Editing an antibody against an Ig-like domain-containing protein

The target is an Ig-like domain-containing protein from Micromonosporaceae, possibly just one domain of it: MRTTVKVLAASALATLGLAAAVGTPALASAPAPFCESGASQFYCDASSTGTTTWSITWYSGSVGTFTTAGSTLFAACPASNIGRPVRASYSYFDGSVTQYSGTTQFICRSGPWL

The starting binder is an antibody Fv: VH: QVQLQESGPGLVKPSETLSLTCTVSGFSVSNGIWHWVRQAPGKGLEWLGVIFYPRYTDYNTPFTSRLTISVDTSKNQFSLKLSSVTAADTAVYYCARYYRKYLDHWGQGTLVTVSS VL: EIVLTQSPDFQSVTPKEKVTITCRASQSVNNYLHWYQQKPDQSPKLLIKHANELMSGIPSRFSGSGSGTDFTLTINSLEAEDAATYYCQQGNTYPFTFGQGTKLEIK

Folding the sequences together gives this model.
Amino acid sequence: MRTTVKVLAASALATLGLAAAVGTPALASAPAPFCESGASQFYCDASSTGTTTWSITWYSGSVGTFTTAGSTLFAACPASNIGRPVRASYSYFDGSVTQYSGTTQFICRSGPWL
Amino acid sequence: QVQLQESGPGLVKPSETLSLTCTVSGFSVSNGIWHWVRQAPGKGLEWLGVIFYPRYTDYNTPFTSRLTISVDTSKNQFSLKLSSVTAADTAVYYCARYYRKYLDHWGQGTLVTVSS
Amino acid sequence: EIVLTQSPDFQSVTPKEKVTITCRASQSVNNYLHWYQQKPDQSPKLLIKHANELMSGIPSRFSGSGSGTDFTLTINSLEAEDAATYYCQQGNTYPFTFGQGTKLEIK
Repeated sequence: MRTTVKVLAASALATLGLAAAVGTPALASAPAPFCESGASQFYCDASSTGTTTWSITWYSGSVGTFTTAGSTLFAACPASNIGRPVRASYSYFDGSVTQYSGTTQFICRSGPWL
Repeated sequence: QVQLQESGPGLVKPSETLSLTCTVSGFSVSNGIWHWVRQAPGKGLEWLGVIFYPRYTDYNTPFTSRLTISVDTSKNQFSLKLSSVTAADTAVYYCARYYRKYLDHWGQGTLVTVSS
Repeated sequence: EIVLTQSPDFQSVTPKEKVTITCRASQSVNNYLHWYQQKPDQSPKLLIKHANELMSGIPSRFSGSGSGTDFTLTINSLEAEDAATYYCQQGNTYPFTFGQGTKLEIK
């Protein structure tokens, strides 16, 4: 199944998620995602099983939340983030507890994938 | 378990177009990043190109004018077309799945001979 | 384009001996250097990813080391089934490139 999710940068409700997401990193229980970017898009791969919830922190500081049916997120980089850092983390329910990842930082790229 | 299988004509005439299809099973083609690699008889491996869903492609420099890689999600396949072939394009062609900077699954390979 | 140079091109080796194959990149590939084994008439098989991470199902006599530009594949106590051609591949920068290959034969 294709697990591409669009960025929710237009959602005003995403700003509250920033505070909640910041409270998680001290207890990371899953590896940080593997991420790369090109063609004004990015790709992240989680070490997760099942439904994966992504927290994407843009250069502006705003936070987008995304849900994918599996471990892969393909999404667009906003024009304002091209050439700028973006941070990604994820969580997933493993059948017993919710696992929270560390964070990966990468550059949103408009050119070739890296 | 992910499996890849190349298919297409084994013989192509010079100046014509080489066309191959890779059928993917055990994994959705729309969730992957897909590569083509070839190997001329007795020679090393040569990377041809990649496709990122939905349609971003990157081709090795010698092939930029002749190579097209595309995806058909309804058939769970991706394909290679190489136009204007010569004897130098005779090779075993492999399709492969990308994962975290490496190619973790390869097809069995299919020999394509370019002969007048 | 990142050129990968393997050494040696060919080696004939006695069973049970240690084999070392090197791969040198023309510029840094970080740890995105991978090793494949190819037996005659077969597709390449991934042995080691990310310089030193052994793939599941690969015998522990295989190991990898290095980072940046200099990488090594080591086979401790070579077995007859290890006769094959070995390739390094970098995935740091497109286009992906392969080394020219190292053919191992058993004496």

The target's site combines strand residues, including aromatic Phe34, Tyr43 and Phe74 and acidic Glu36 and Asp45, with loop residues such as Ser47 and Trp113. Binder residues are marked HC (heavy chain) or LC (light chain) and numbered sequentially along each chain; unmarked residues are the target's.

All structures and binding effects here are computed, not measured. Each mutant is made from and compared with the incumbent, the best design so far.

1. HC Tyr98 hydrogen-bonds to Glu36, and LC Tyr32 rests against Phe34. Keep, cut or indifferent: HC Tyr98Trp with LC Tyr32Asn? Result: Cut; predicted binding worsens greatly. No reliable pose emerges, and either edit could be responsible.

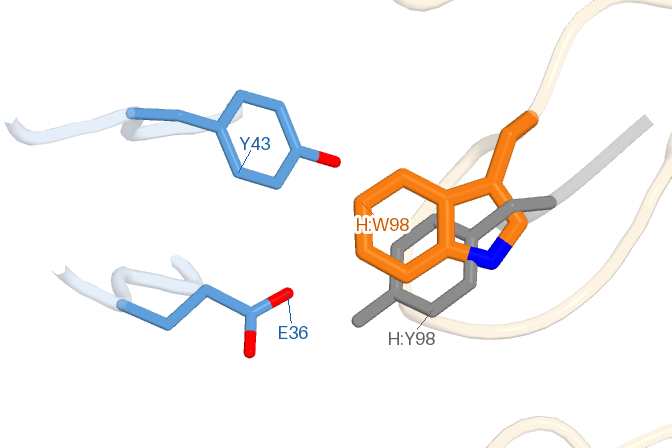
HC Tyr98Trp, with the old side chain gray, the new one orange, and target Glu36 and Tyr43 blue. Each close-up shows one of several predicted models, with close polar atoms joined by dashes; the text counts only contacts that most of the models share.

2. HC Ser30 has no stable target contact. Is the binder weaker or stronger with HC Ser30Gly? Result: Neither, as modelled, so the incumbent stays. Glycine only grazes Phe74, suggesting a peripheral position.

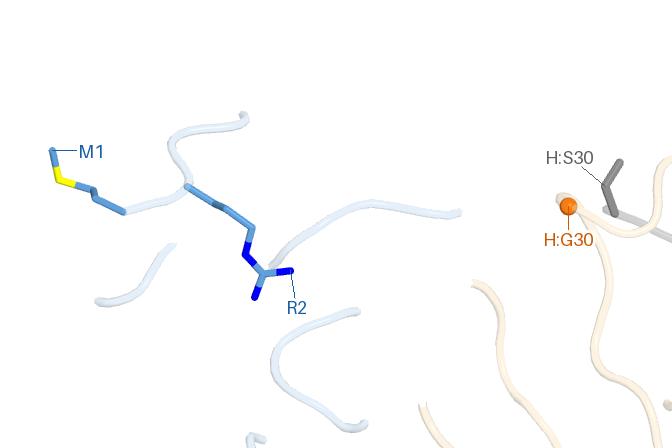
HC Ser30Gly with target Met1 and Arg2.

3. HC Asn31 brushes Thr72 and Phe74. Will the HC Asn31Asp mutant bind worse? Result: No, about equally in the prediction, and it is set aside. Aspartate also brushes Tyr43, but its charge finds no evident partner.

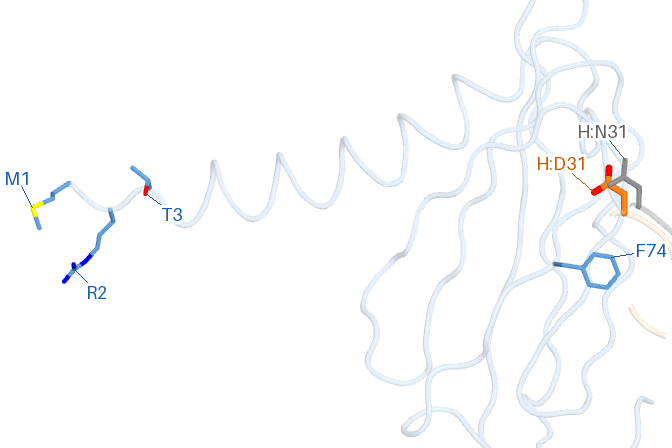
HC Asn31Asp with target Met1, Arg2, Thr3 and Phe74.

4. HC Phe52, in CDR-H2, leans on Trp113. Is HC Phe52Trp a gain, a loss or a wash? Result: A predicted wash, leaving the incumbent in place. The larger ring also reaches Glu36, Tyr43 and Phe74, so extra contact need not bring a benefit.

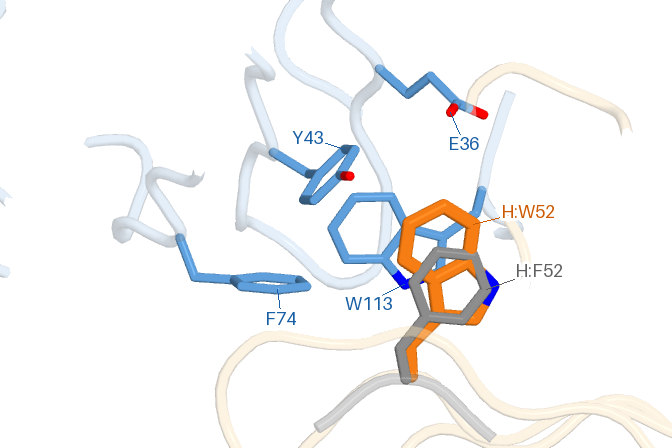
HC Phe52Trp with target Glu36, Tyr43, Phe74 and Trp113.

5. HC Arg100, in CDR-H3, lies against Phe34, forms a salt bridge with Asp45, and hydrogen-bonds to Ser47 and the Asp45 backbone. How does HC Arg100His, with the peripheral HC Ser30Glu, change binding? Result: It erodes predicted binding. Histidine keeps Phe34 and a hydrogen bond to Asp45, while glutamate skims Phe74. Losing the salt bridge and the Ser47 bond is the likely cost, though neither edit is isolated.

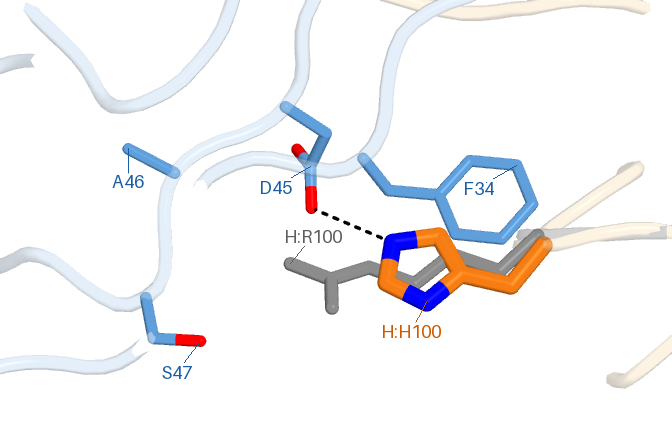
HC Arg100His with target Phe34, Asp45, Ala46 and Ser47.

6. HC Lys101 sits against Phe34 and pairs with the charge of Glu36. Does HC Lys101Phe weaken the interaction? Result: Yes, severely, in the prediction. The mutant cannot be placed with confidence, probably because a neutral ring cannot replace the salt bridge.

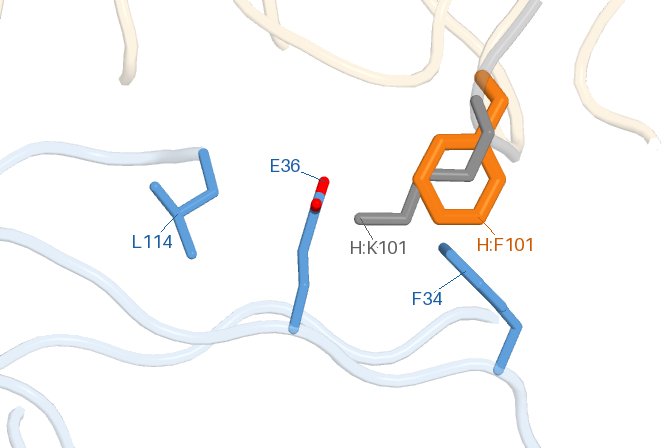
HC Lys101Phe with target Phe34, Glu36 and Leu114.

7. HC Tyr53 grazes Gln41 and Phe74, HC Pro54 grazes Gln41, and HC Tyr98 bonds to Glu36. What is the call on HC Tyr53Lys, HC Pro54Ser and HC Tyr98Pro together? Result: Cut; computed binding is far worse. With no trustworthy pose, the cause is uncertain, but the new proline removes the hydroxyl serving Glu36 and may distort CDR-H3.

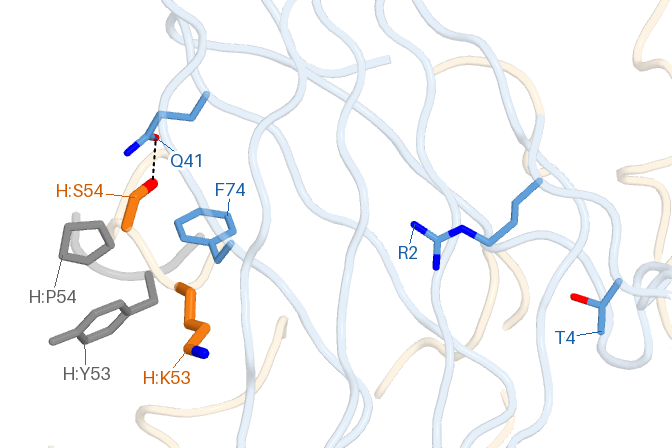
HC Pro54Ser and HC Tyr53Lys with target Arg2, Thr4, Gln41 and Phe74.

8. HC Arg100 and HC Lys101 pair with Asp45 and Glu36 respectively. Weaker or stronger: the binder with HC Arg100Trp and HC Lys101Ile? Result: Much weaker, as modelled. No convincing complex forms, plausibly because both acids lose their positive partners.

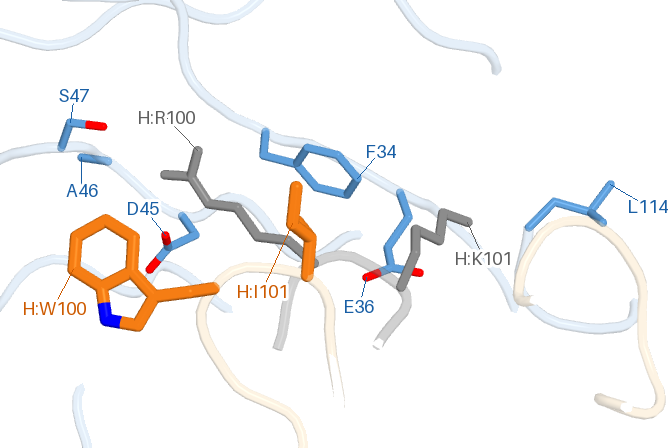
HC Arg100Trp and HC Lys101Ile, laid onto the earlier design's pose, with target Phe34, Glu36 and Asp45.

9. HC Ile33 contacts Tyr43, and HC Tyr99 hydrogen-bonds to Asp45. Will a mutant with HC Ile33Tyr and HC Tyr99Ser bind worse? Result: Yes, far worse by prediction. Its pose is unresolved. The bulkier tyrosine may crowd Tyr43, but the two edits cannot be separated.

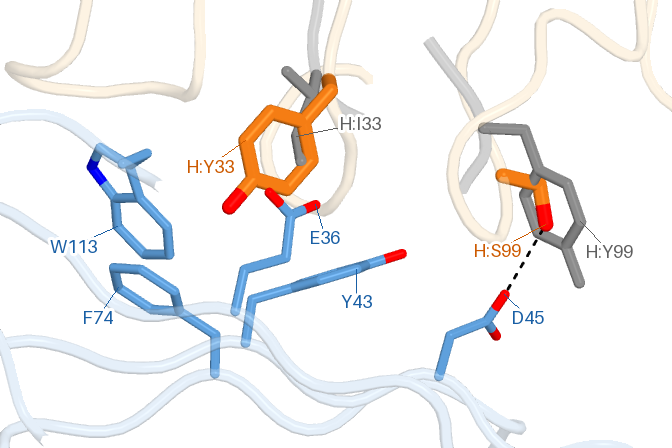
HC Ile33Tyr and HC Tyr99Ser with target residues including Tyr43 and Asp45.

10. HC Lys101 meets Phe34 and Glu36. Gain, loss or wash for HC Lys101Arg? Result: A predicted gain, and this becomes the incumbent. Arginine keeps both contacts, salt bridge included, and reaches Leu114. LC Tyr94 and LC Phe96 also settle against Leu114, and HC Tyr56 bonds to the Trp113 backbone, while HC Tyr98 retains only its hydrogen bond to Glu36. The longer cation seems to help engage the target's C-terminal end.

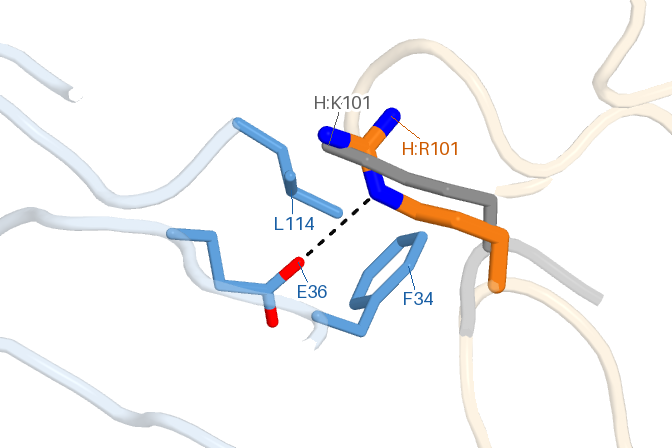
HC Lys101Arg with target Phe34, Glu36 and Leu114.

11. HC Phe52 and HC Tyr56 both touch Trp113; the tyrosine also bonds to its backbone and contacts Ala39. What do HC Phe52Leu and HC Tyr56Leu do to binding? Result: They are predicted to erode it. The leucines keep the packing partners but lose the hydrogen bond, and may fit tryptophan less well than flat rings do.

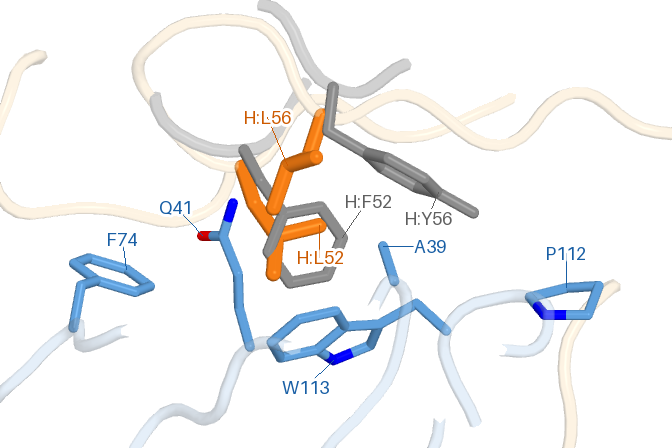
HC Tyr56Leu and HC Phe52Leu with target residues including Ala39 and Trp113.

12. HC Arg100 holds Asp45 and Ser47, while LC Tyr94 lies against Trp113 and Leu114. Does HC Arg100Lys with LC Tyr94Trp weaken the interaction? Result: Yes, the modelled interaction weakens sharply. Tryptophan keeps Leu114 and bonds to the Trp113 backbone. Lysine touches Phe34 and Asp45 without the salt bridge or hydrogen bonds, suggesting that charge alone cannot replace arginine's branched tip, though the LC edit may contribute.

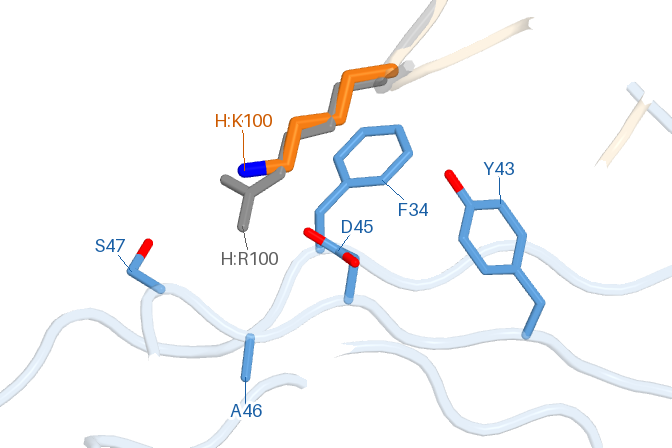
HC Arg100Lys with target residues including Phe34, Asp45 and Ser47.

13. HC Tyr56 contacts Ala39 and Trp113 and bonds to the latter's backbone. Keep, cut or indifferent: HC Tyr56Trp? Result: Cut; expected binding worsens. Tryptophan rests on Pro112 and Trp113, which apparently does not repay losing Ala39 and the hydrogen bond.

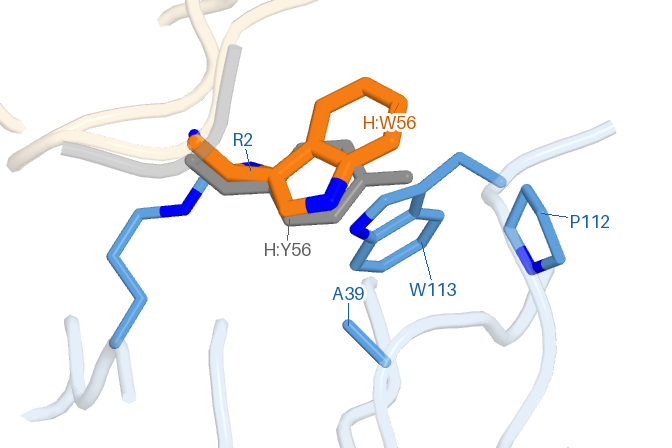
HC Tyr56Trp with target Arg2, Ala39, Pro112 and Trp113.

14. HC Phe52 touches Trp113, and HC Tyr98 bonds to Glu36. Weaker or stronger with HC Phe52Trp and HC Tyr98Phe? Result: Far weaker, by computation. Tryptophan contacts Tyr43, Phe74 and Trp113, but phenylalanine makes no lasting contact. Since HC Phe52Trp alone is neutral in the starting design, the missing hydroxyl is the likelier cause.

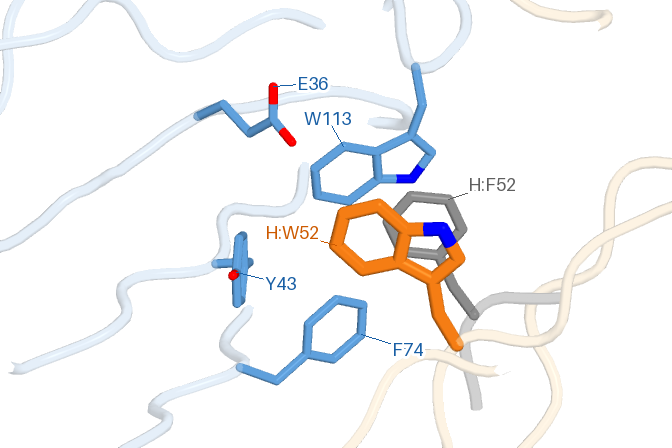
HC Phe52Trp with target Glu36, Tyr43, Phe74 and Trp113.

15. HC Ile33 touches Tyr43 and Phe74, HC Tyr56 touches Ala39 and Trp113, and HC Arg101 pairs with Glu36. Will HC Ile33Lys, HC Tyr56Trp and HC Arg101Ile make binding worse? Result: Yes, predicted binding is much worse. There is no dependable pose; removing the salt bridge probably compounds an already unfavorable tryptophan edit.

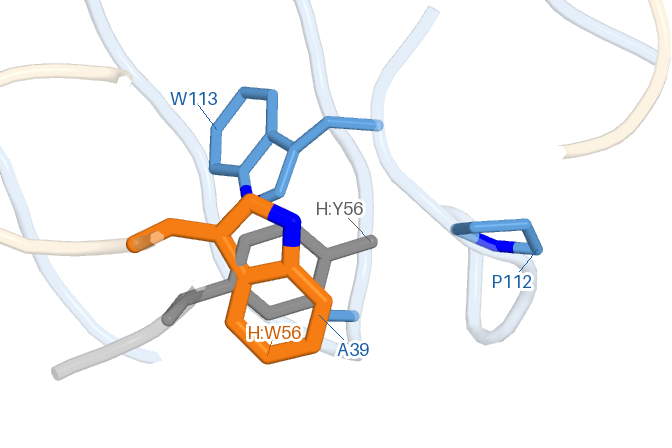
HC Tyr56Trp with target Ala39, Pro112 and Trp113.

16. HC Arg101 engages Phe34, Glu36 and Leu114, and LC Tyr94 meets Trp113 and Leu114. Gain, loss or wash for HC Arg101Phe with LC Tyr94Met? Result: A large predicted loss. The binder's placement is uncertain, echoing mutant 6 and again suggesting that Glu36 needs a positive partner.

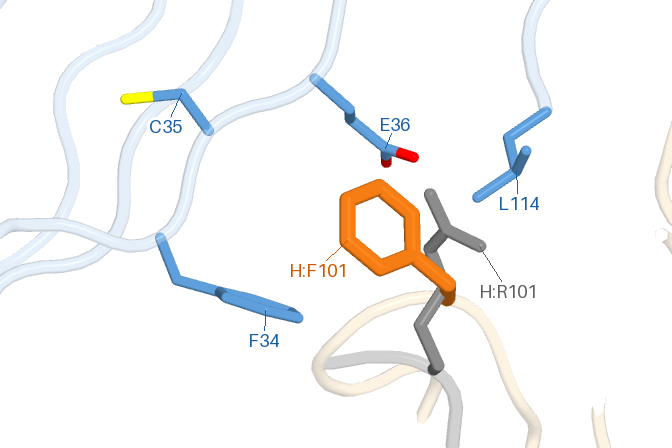
HC Arg101Phe with target Phe34, Cys35, Glu36 and Leu114.

17. In the incumbent, HC Asn31 skims Thr72 and Phe74, while HC Tyr53 and HC Pro54 lack stable contacts. How do HC Asn31Asp, HC Tyr53Pro and HC Pro54Ser change binding? Result: They boost predicted binding, and all three carry forward. Proline sits against Phe74, serine hydrogen-bonds to Gln41, and aspartate only brushes Phe74. HC Tyr56 loses its backbone bond. With HC Asn31Asp neutral alone earlier, the CDR-H2 pair probably supplies the gain.

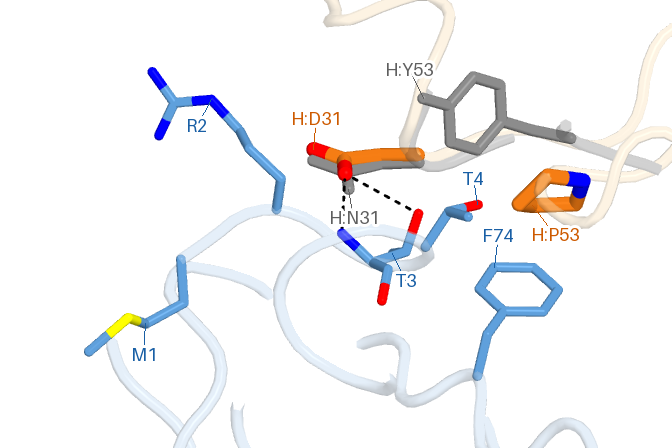
HC Asn31Asp and HC Tyr53Pro, the old binder laid onto the new pose, with target Met1 to Thr4 and Phe74.

18. HC Phe52 leans on Trp113, and HC Tyr99 touches and hydrogen-bonds to Asp45. Does HC Phe52Tyr with HC Tyr99Ala weaken the interaction? Result: No, the modelled interaction tightens, and both edits are kept. The new tyrosine spans Phe74 and Trp113, alanine grazes Tyr43, and HC Tyr56 regains its backbone bond. Better packing or relieved crowding may explain it, but neither edit is tested alone.

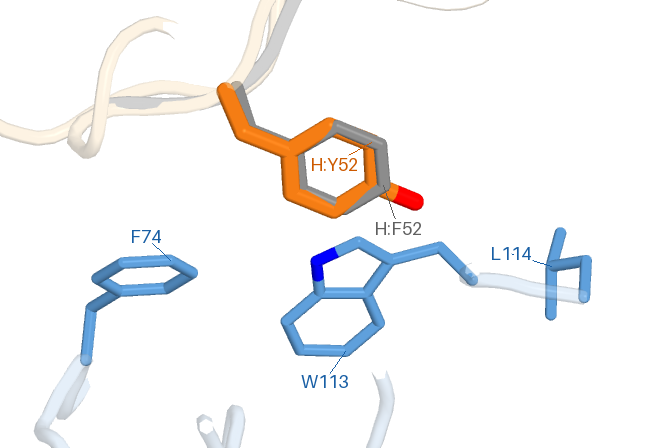
HC Phe52Tyr with target Phe74, Trp113 and Leu114.

The best design overall is mutant 18, carrying HC Asn31Asp, HC Phe52Tyr, HC Tyr53Pro, HC Pro54Ser, HC Tyr99Ala and HC Lys101Arg. It has a confidently modelled interface and is predicted to bind far better than the start.

Its sequence: VH: QVQLQESGPGLVKPSETLSLTCTVSGFSVSDGIWHWVRQAPGKGLEWLGVIYPSRYTDYNTPFTSRLTISVDTSKNQFSLKLSSVTAADTAVYYCARYARRYLDHWGQGTLVTVSS VL: EIVLTQSPDFQSVTPKEKVTITCRASQSVNNYLHWYQQKPDQSPKLLIKHANELMSGIPSRFSGSGSGTDFTLTINSLEAEDAATYYCQQGNTYPFTFGQGTKLEIK

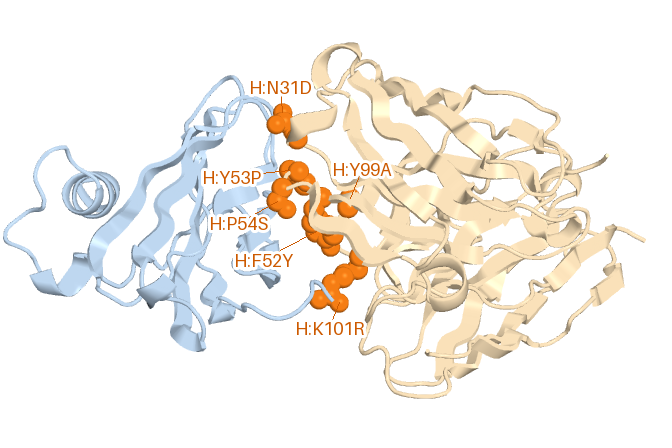
The final complex, target pale blue and binder pale orange, with side chains that differ from the start as orange spheres.

Against this target, the predictions favor a CDR-H3 that satisfies both acids: HC Arg100 for Asp45 and neighboring Ser47, and HC Arg101 plus the hydroxyl of HC Tyr98 for Glu36. Both arginines also lie against Phe34, as does LC Tyr32.

Around that core, they favor HC Tyr52 and HC Tyr56 at Trp113, HC Pro53 and HC Ser54 at Phe74 and Gln41, and HC Ile33 at Tyr43, with LC Tyr94 and LC Phe96 covering Leu114. Several of these preferences rest on combined edits or modelled contacts alone. HC positions 30 and 31 tolerate the single edits tried, and HC position 99 can be small.

The changes to avoid, by these predictions, are hydrophobic residues at HC 100 or 101, lysine or histidine at HC 100, and replacing tyrosine at HC 56 or 98. Bulk alone is a poor bet: no mutant that introduces tryptophan improves predicted binding.